Nanobody variants against a Ruminococcus Spo0E-like protein

The target, a Spo0E-like sporulation regulatory protein from Ruminococcus: MTELISNYTHSRALVRQRITELSQLRRKLLECGDSRRAQELDLDRRIRLLYEEHGELQQVISHLTSYRRG

The starting nanobody (VHH): DVQLVESGGGLVQPGGSLRLSCAASGFTFSSYVMGWFRQAPGKEREFIGAITRNGRRPFYAVSVKGRFTISRDNSKNTLYLQMNSLRPEDTAVYYCAAAKVLSDSSDDYDYWGQGTLVTVSS

Computed backbone of the complex, before any changes:
Amino acid sequence: MTELISNYTHSRALVRQRITELSQLRRKLLECGDSRRAQELDLDRRIRLLYEEHGELQQVISHLTSYRRG
Amino acid sequence: DVQLVESGGGLVQPGGSLRLSCAASGFTFSSYVMGWFRQAPGKEREFIGAITRNGRRPFYAVSVKGRFTISRDNSKNTLYLQMNSLRPEDTAVYYCAAAKVLSDSSDDYDYWGQGTLVTVSS
């Protein structure tokens, strides 16, 4: 239980970091007018998937934490 | 102990199909993102695709999009790669890998299989 919560919490931190990294890259490319490269790297879809991943992890962690406190 | 074991590799003619499997043990499979990589002789390891923990969202490299399909069965702790319309340039050792975040970078993957050889040749 504790190890599983720790694993998911670590995953959530990594996902948040990756969202920040890709969002910054996307912003830099668009500010430089390089929308074709942003599209070729598939940044919009990858960022959306990461936000979905973050939401799933939040839900799992919240659920597991409530069992631990009960 | 963590193990990822690929199977299903072999010799196939151009235009053919193969289905690879990756059997996982020693960790909570459903809590990991799973990915496929390949490495041809003398080349760098190449990202093929990855799939989310629940199996609903595959993500593919451009070189294989439309030809390869990634799926997983969390009840069987198994990852799959369906390869269609195979070409000689698909010849490589194929690896499955597990990560805590959806990624196309091999550096983000914590666990790796030993690989299965796929040869596409006339």
């Amino acid at each position: 239980m504790t190890e599983l919560i720790s694993n998911y919490t670590h995953s959530r931190a990594l996902v948040r970091q990756r969202i920040t990294e890709l969002s910054q890259l996307r912003r830099k490319l668009l500010e430089c007018g390089d929308s074709r490269r942003a599209q070729e790297l598939d940044l919009d879809r990858r960022i959306r998937l990461l936000y979905e991943e973050h939401g799933e992890l939040q839900q799992v962690i919240s659920h597991l934490t409530s069992y631990r406190r009960g | 102990d963590v193990q990822l074991v690929e199977s299903g590799g072999g010799l196939v003619q151009p235009g053919g199909s193969l289905r690879l499997s990756c059997a996982a043990s020693g960790f909570t499979f459903s809590s990991y993102v799973m990915g496929w990589f390949r490495q041809a002789p003398g080349k760098e390891r190449e990202f093929i695709g990855a799939i989310t923990r629940n199996g609903r969202r595959p993500f593919y490299a451009v070189s294989v999009k439309g030809r390869f399909t990634i799926s997983r069965d969390n009840s069987k702790n198994t990852l799959y790669l369906q390869m269609n319309s195979l070409r000689p340039e698909d010849t490589a050792v194929y690896y499955c890998a597990a990560a805590k975040v959806l990624s196309d970078s091999s550096d983000d993957y914590d666990y790796w299989g030993q690989g299965t050889l796929v040869t596409v040749s006339s």

The site is helical and mixes hydrophobic and charged residues. The binder's CDR1 meets target Asn7 and Tyr8, CDR2 faces the acidic Glu52, Glu53 and Glu56, and CDR3 covers Leu14, Val15 and Leu49 while pairing its aspartates with target arginines. Numbering is sequential along each chain, not an antibody scheme.

None of these binders has been made or assayed; structures and outcomes alike are computed. Each mutant is built from and compared with the parent, the best design so far.

1. What does K100S/L102P do in CDR3? Prediction: the pair is harmless but no help, so the parent stays. Binder Ser100 rests against target Ser11, giving up the lysine's hydrogen bonds and its contact with His10 and Leu14. Binder Pro102 loses a backbone hydrogen bond to target Glu53 but lies against Leu49, Leu50 and Glu53, which may compensate.

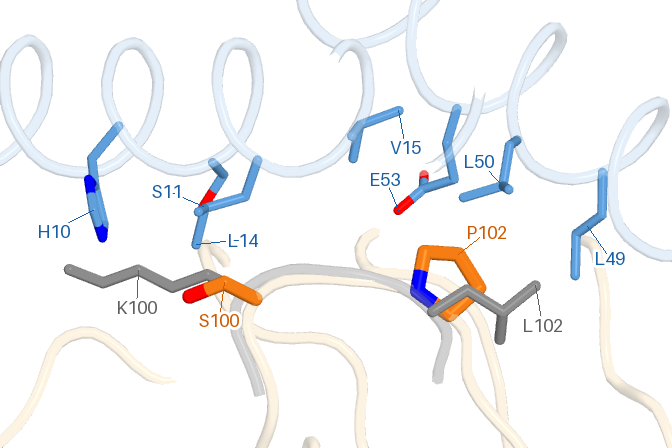
K100S/L102P, with old side chains gray, new ones orange and target residues blue, including His10, Ser11, Leu49 and Glu53. Each close-up shows one of several predicted models, with close polar atoms joined by dashes; only those that persist from model to model count as bonds in the text.

2. How does the conservative R53K fare in CDR2? Prediction: this mutant binds far worse. In the parent, binder Arg53 forms a salt bridge with target Glu53, hydrogen-bonds to Ser11 and touches Leu57. The mutant cannot be placed reliably. Lysine keeps the charge, so arginine's reach and branched hydrogen-bonding tip probably matter.

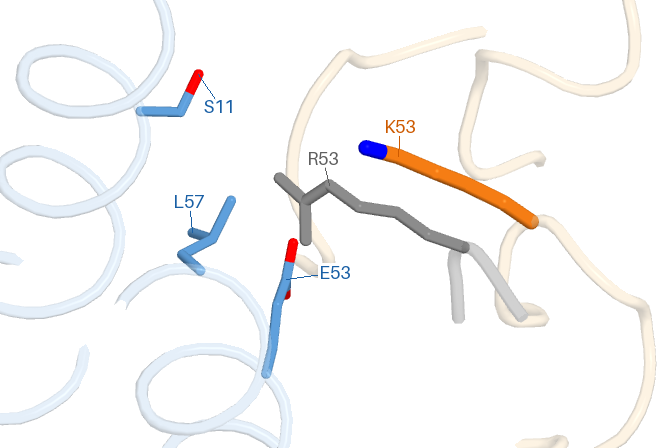
R53K beside target Ser11, Glu53 and Leu57.

3. What about R53A/P58L? Prediction: the effect on binding is negative. Alanine is too short for binder Arg53's polar contacts, and binder Pro58, whose backbone bonds to target Arg45, changes too. The new binding geometry is uncertain, and the blame cannot be divided.

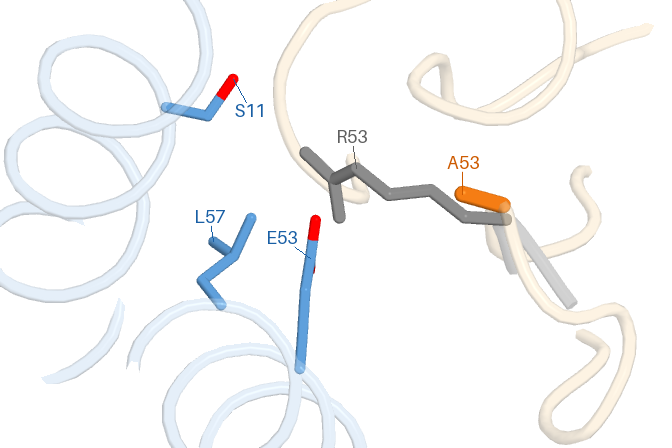
R53A laid onto the parent's pose, with target Ser11, Glu53 and Leu57.

4. What if CDR3 neighbours swap places, as V101L/L102V? Prediction: the modelled interaction gets stronger, and this mutant becomes the parent. Binder residue 101 shifts from target Leu14 and Val15 to Val15 and Arg18. Binder Val102 keeps the backbone bond to target Glu53 and leans on that residue instead of Leu49. CDR2 trades some contacts, with Arg53 now reaching target Tyr8. The pair may simply fit the surface better.

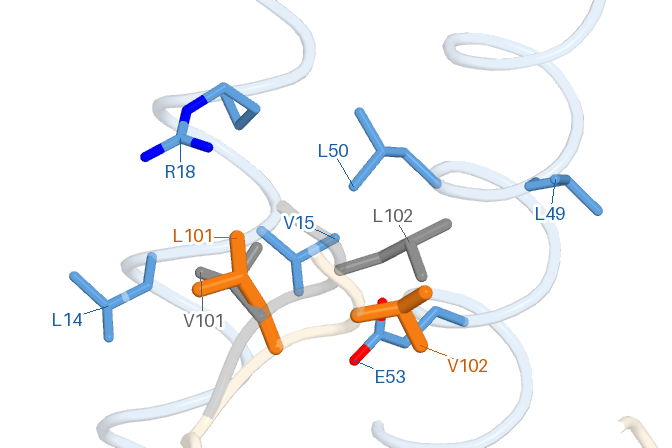
V101L/L102V with target Leu14, Val15, Arg18, Leu49 and Glu53.

5. What comes of changing every CDR with Y32R/R53Y/K100D? Prediction: binding is much weaker, and no dependable pose emerges. Binder Tyr32 has no steady contact to lose, but tyrosine cannot reproduce Arg53's salt bridge, and aspartate lacks the long chain that Lys100 lays against target His10 and Leu14. Either could contribute.

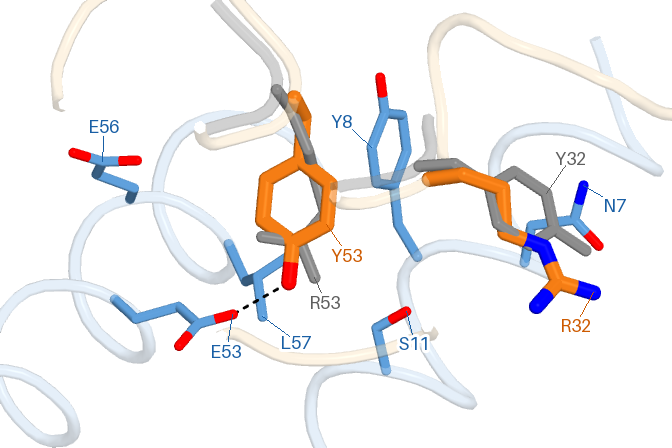
R53Y and Y32R near target Asn7, Tyr8, Ser11 and Glu53.

6. How does R53K/L101T compare? Prediction: it is very harmful. The mutant's contacts are unresolved, but it alters both binder Arg53's link between target Ser11 and Glu53 and binder Leu101's packing against target Val15 and Arg18.

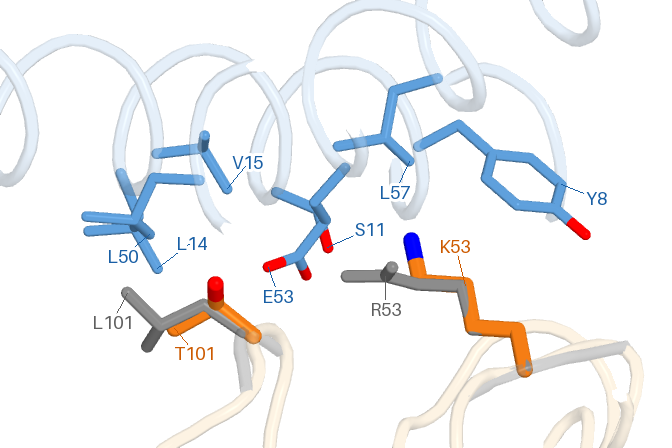
R53K/L101T laid onto the parent's pose, with target Tyr8, Ser11, Val15 and Glu53.

7. What is the effect of S31E/Y32T/K100T? Prediction: strongly negative, with no trustworthy placement. In the parent, binder Ser31 hydrogen-bonds to target Asn7 and sits against Tyr8. Glutamate may crowd that spot, while threonine may fall short of binder Lys100's partners, target His10 and Leu14.

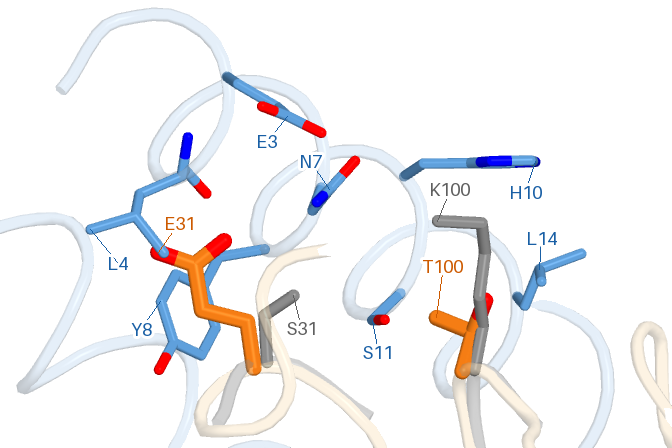
S31E and K100T laid onto the parent's pose, with target Asn7, Tyr8, His10 and Leu14.

8. What does R53K alone do in the current parent? Prediction: the modelled interaction again gets far weaker, and the pose is uncertain. Binder Arg53 here contacts target Tyr8, Ser11, Glu53 and Leu57. The same result in two backgrounds suggests that positive charge alone cannot do this job.

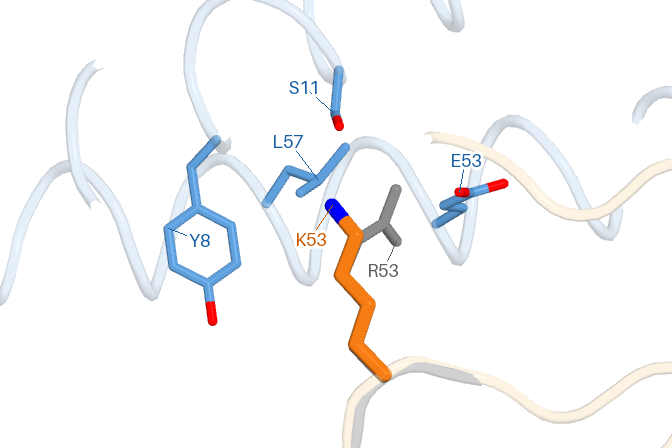
R53K laid onto the parent's pose, with target Tyr8, Ser11, Glu53 and Leu57.

9. What happens with T28L in CDR1? Prediction: the mutant binds better and becomes the parent. Binder Thr28 hydrogen-bonds to target Glu3, whereas Leu28 nestles against both Glu3 and Leu4. The added nonpolar contact plausibly outweighs losing that bond and a salt bridge from binder Arg57 to target Glu56.

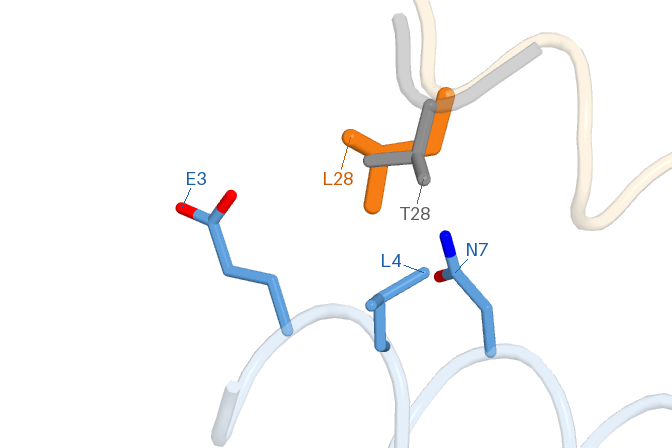
T28L beside target Glu3, Leu4 and Asn7.

10. Where does R53K/R57F/L101F land? Prediction: it binds far worse, leaving its position on the target in doubt. Phenylalanine cannot keep binder Arg57's salt bridge to target Glu52, and is bulkier than binder Leu101 beside target Val15. R53K could explain the drop alone, so little can be concluded about either ring.

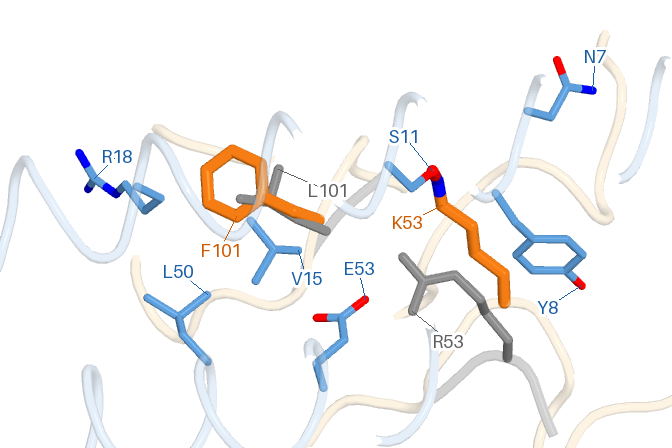
R53K and L101F with target Tyr8, Val15, Arg18 and Glu53.

11. And L101T/V102L? Prediction: the pair is very harmful, and the new contacts cannot be read reliably. Binder residue 102, beside target Glu53, returns to leucine. At binder position 101, a short polar threonine probably covers target Val15 and Arg18 less well than leucine, though its effect is not isolated.

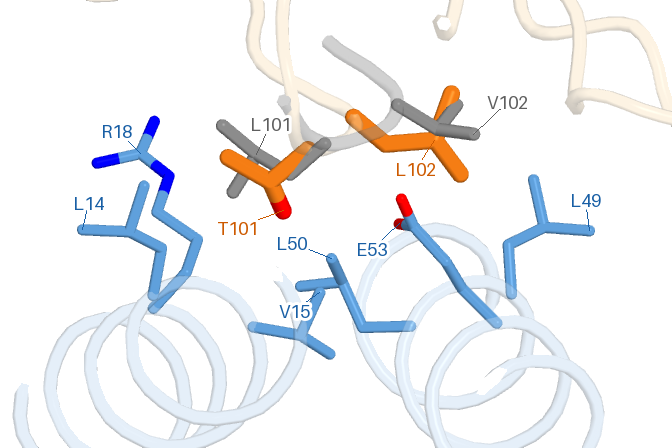
L101T/V102L with target Val15, Arg18, Leu49 and Glu53.

12. How does N54S/V102L do? Prediction: the modelled interaction gets weaker. Binder Asn54 has no steady partner, and Ser54 only grazes target Glu56. Binder Leu102 retains the backbone bond to target Glu53 but moves its packing from there to Leu49. These small shifts do not clearly explain the loss.

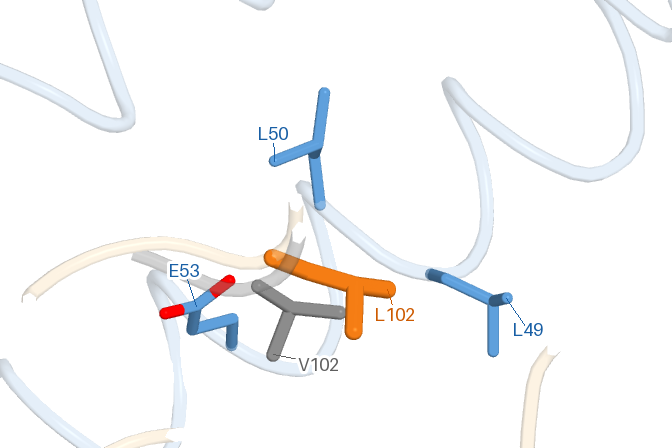
V102L beside target Leu49, Leu50 and Glu53.

13. What follows from L28T/D108E? Prediction: a large negative effect, with no settled pose. The binder gives up the leucine that lies against target Glu3 and Leu4. Glutamate keeps binder Asp108's charge, but its extra length might disturb the salt bridge to target Arg18.

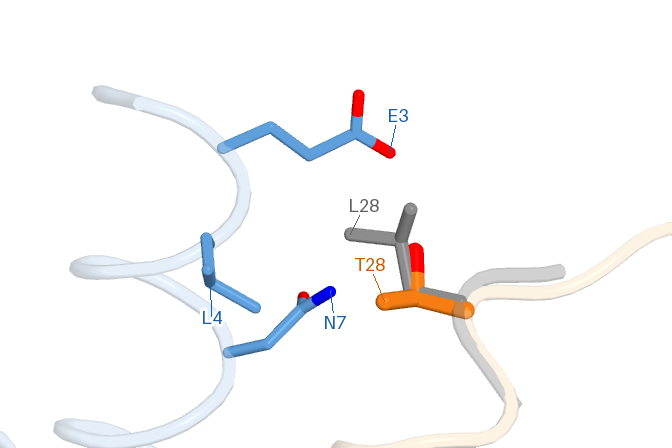
L28T beside target Glu3, Leu4 and Asn7.

14. What does S30E/V33I/F59R bring? Prediction: this mutant binds far better, and all three replacements pass into the parent. Binder Glu30 lies against target Leu4, where serine only brushed Tyr8. Binder Ile33, like valine, hardly reaches target Glu53. Binder Arg59 keeps the phenylalanine's contact with target Leu49, despite approaching the like-charged Arg45. Elsewhere, binder Arg57 regains its salt bridge to target Glu56, and binder Val102 adds target Leu49 and Leu50, while binder Lys100 loses a hydrogen bond to target His10. Broader packing may explain the gain, but no single replacement can claim it.

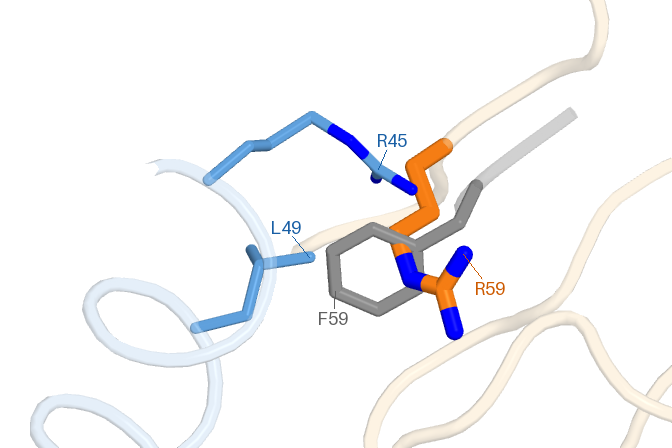
F59R beside target Arg45 and Leu49.

15. What about L28K/Y32Q/R57E? Prediction: binding is far worse, and the arrangement of the complex is unclear. Reversing binder Arg57's charge probably turns attraction to target Glu56 into repulsion, and lysine may suit target Leu4 less than binder Leu28 does. Binder Tyr32 has only a glancing contact with target Asn7 to lose.

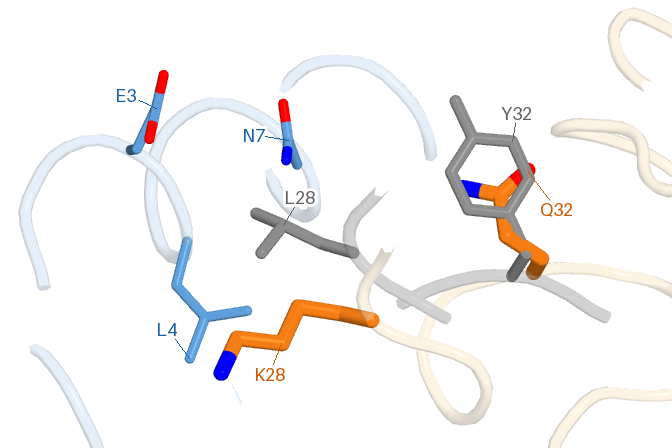
L28K and Y32Q near target Glu3, Leu4 and Asn7.

16. How does the single replacement S31M fare? Prediction: it is very harmful. Binder Met31 touches target Leu4, Asn7 and Tyr8, but serine's hydrogen bond to Asn7 is gone. Binder Leu28 and Glu30 also lose their packing against the target, suggesting that the larger side chain displaces its CDR1 neighbours.

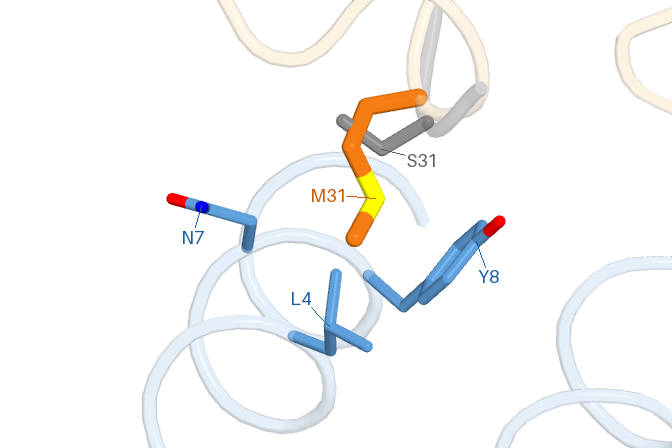
S31M beside target Leu4, Asn7 and Tyr8.

The best design is mutant 14, which carries T28L/S30E/V33I/F59R/V101L/L102V and is predicted to bind far better than the start, with a confidently modelled interface: DVQLVESGGGLVQPGGSLRLSCAASGFLFESYIMGWFRQAPGKEREFIGAITRNGRRPRYAVSVKGRFTISRDNSKNTLYLQMNSLRPEDTAVYYCAAAKLVSDSSDDYDYWGQGTLVTVSS

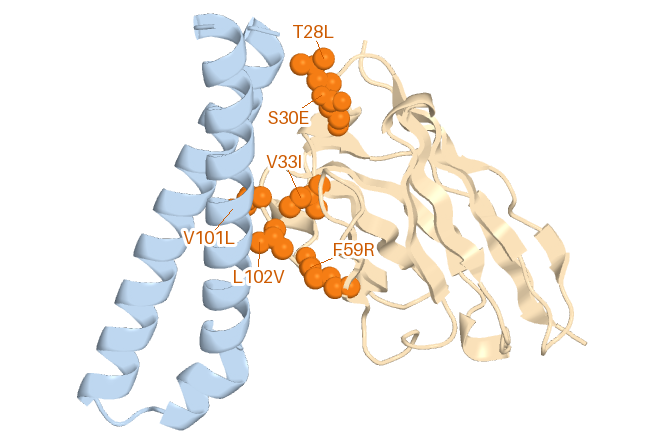
The final complex, with the target pale blue, the binder pale orange and side chains that differ from the start as orange spheres.

What does this target want from a binder? Most clearly, the predictions favor arginine at binder position 53, spanning target Tyr8, Ser11, Glu53 and Leu57. In CDR1 they favor a hydrophobic Leu28 against target Glu3 and Leu4, and a small Ser31 that hydrogen-bonds to target Asn7. In CDR3 they favor the aliphatic pair Leu101 and Val102 over target Val15, Leu49 and Leu50. Binder Glu30, Ile33 and Arg59 are supported only as a group.

The best model also keeps binder Lys100 along target His10 and Leu14, and pairs binder Arg57, Asp104 and Asp108 with target Glu56, Arg45 and Arg18 respectively, though no mutant isolates these roles. The predictions argue against replacing binder Arg53, even with lysine, and against bulk at position 31. More tentatively, they disfavor a polar residue at 101 or an acidic one at 57.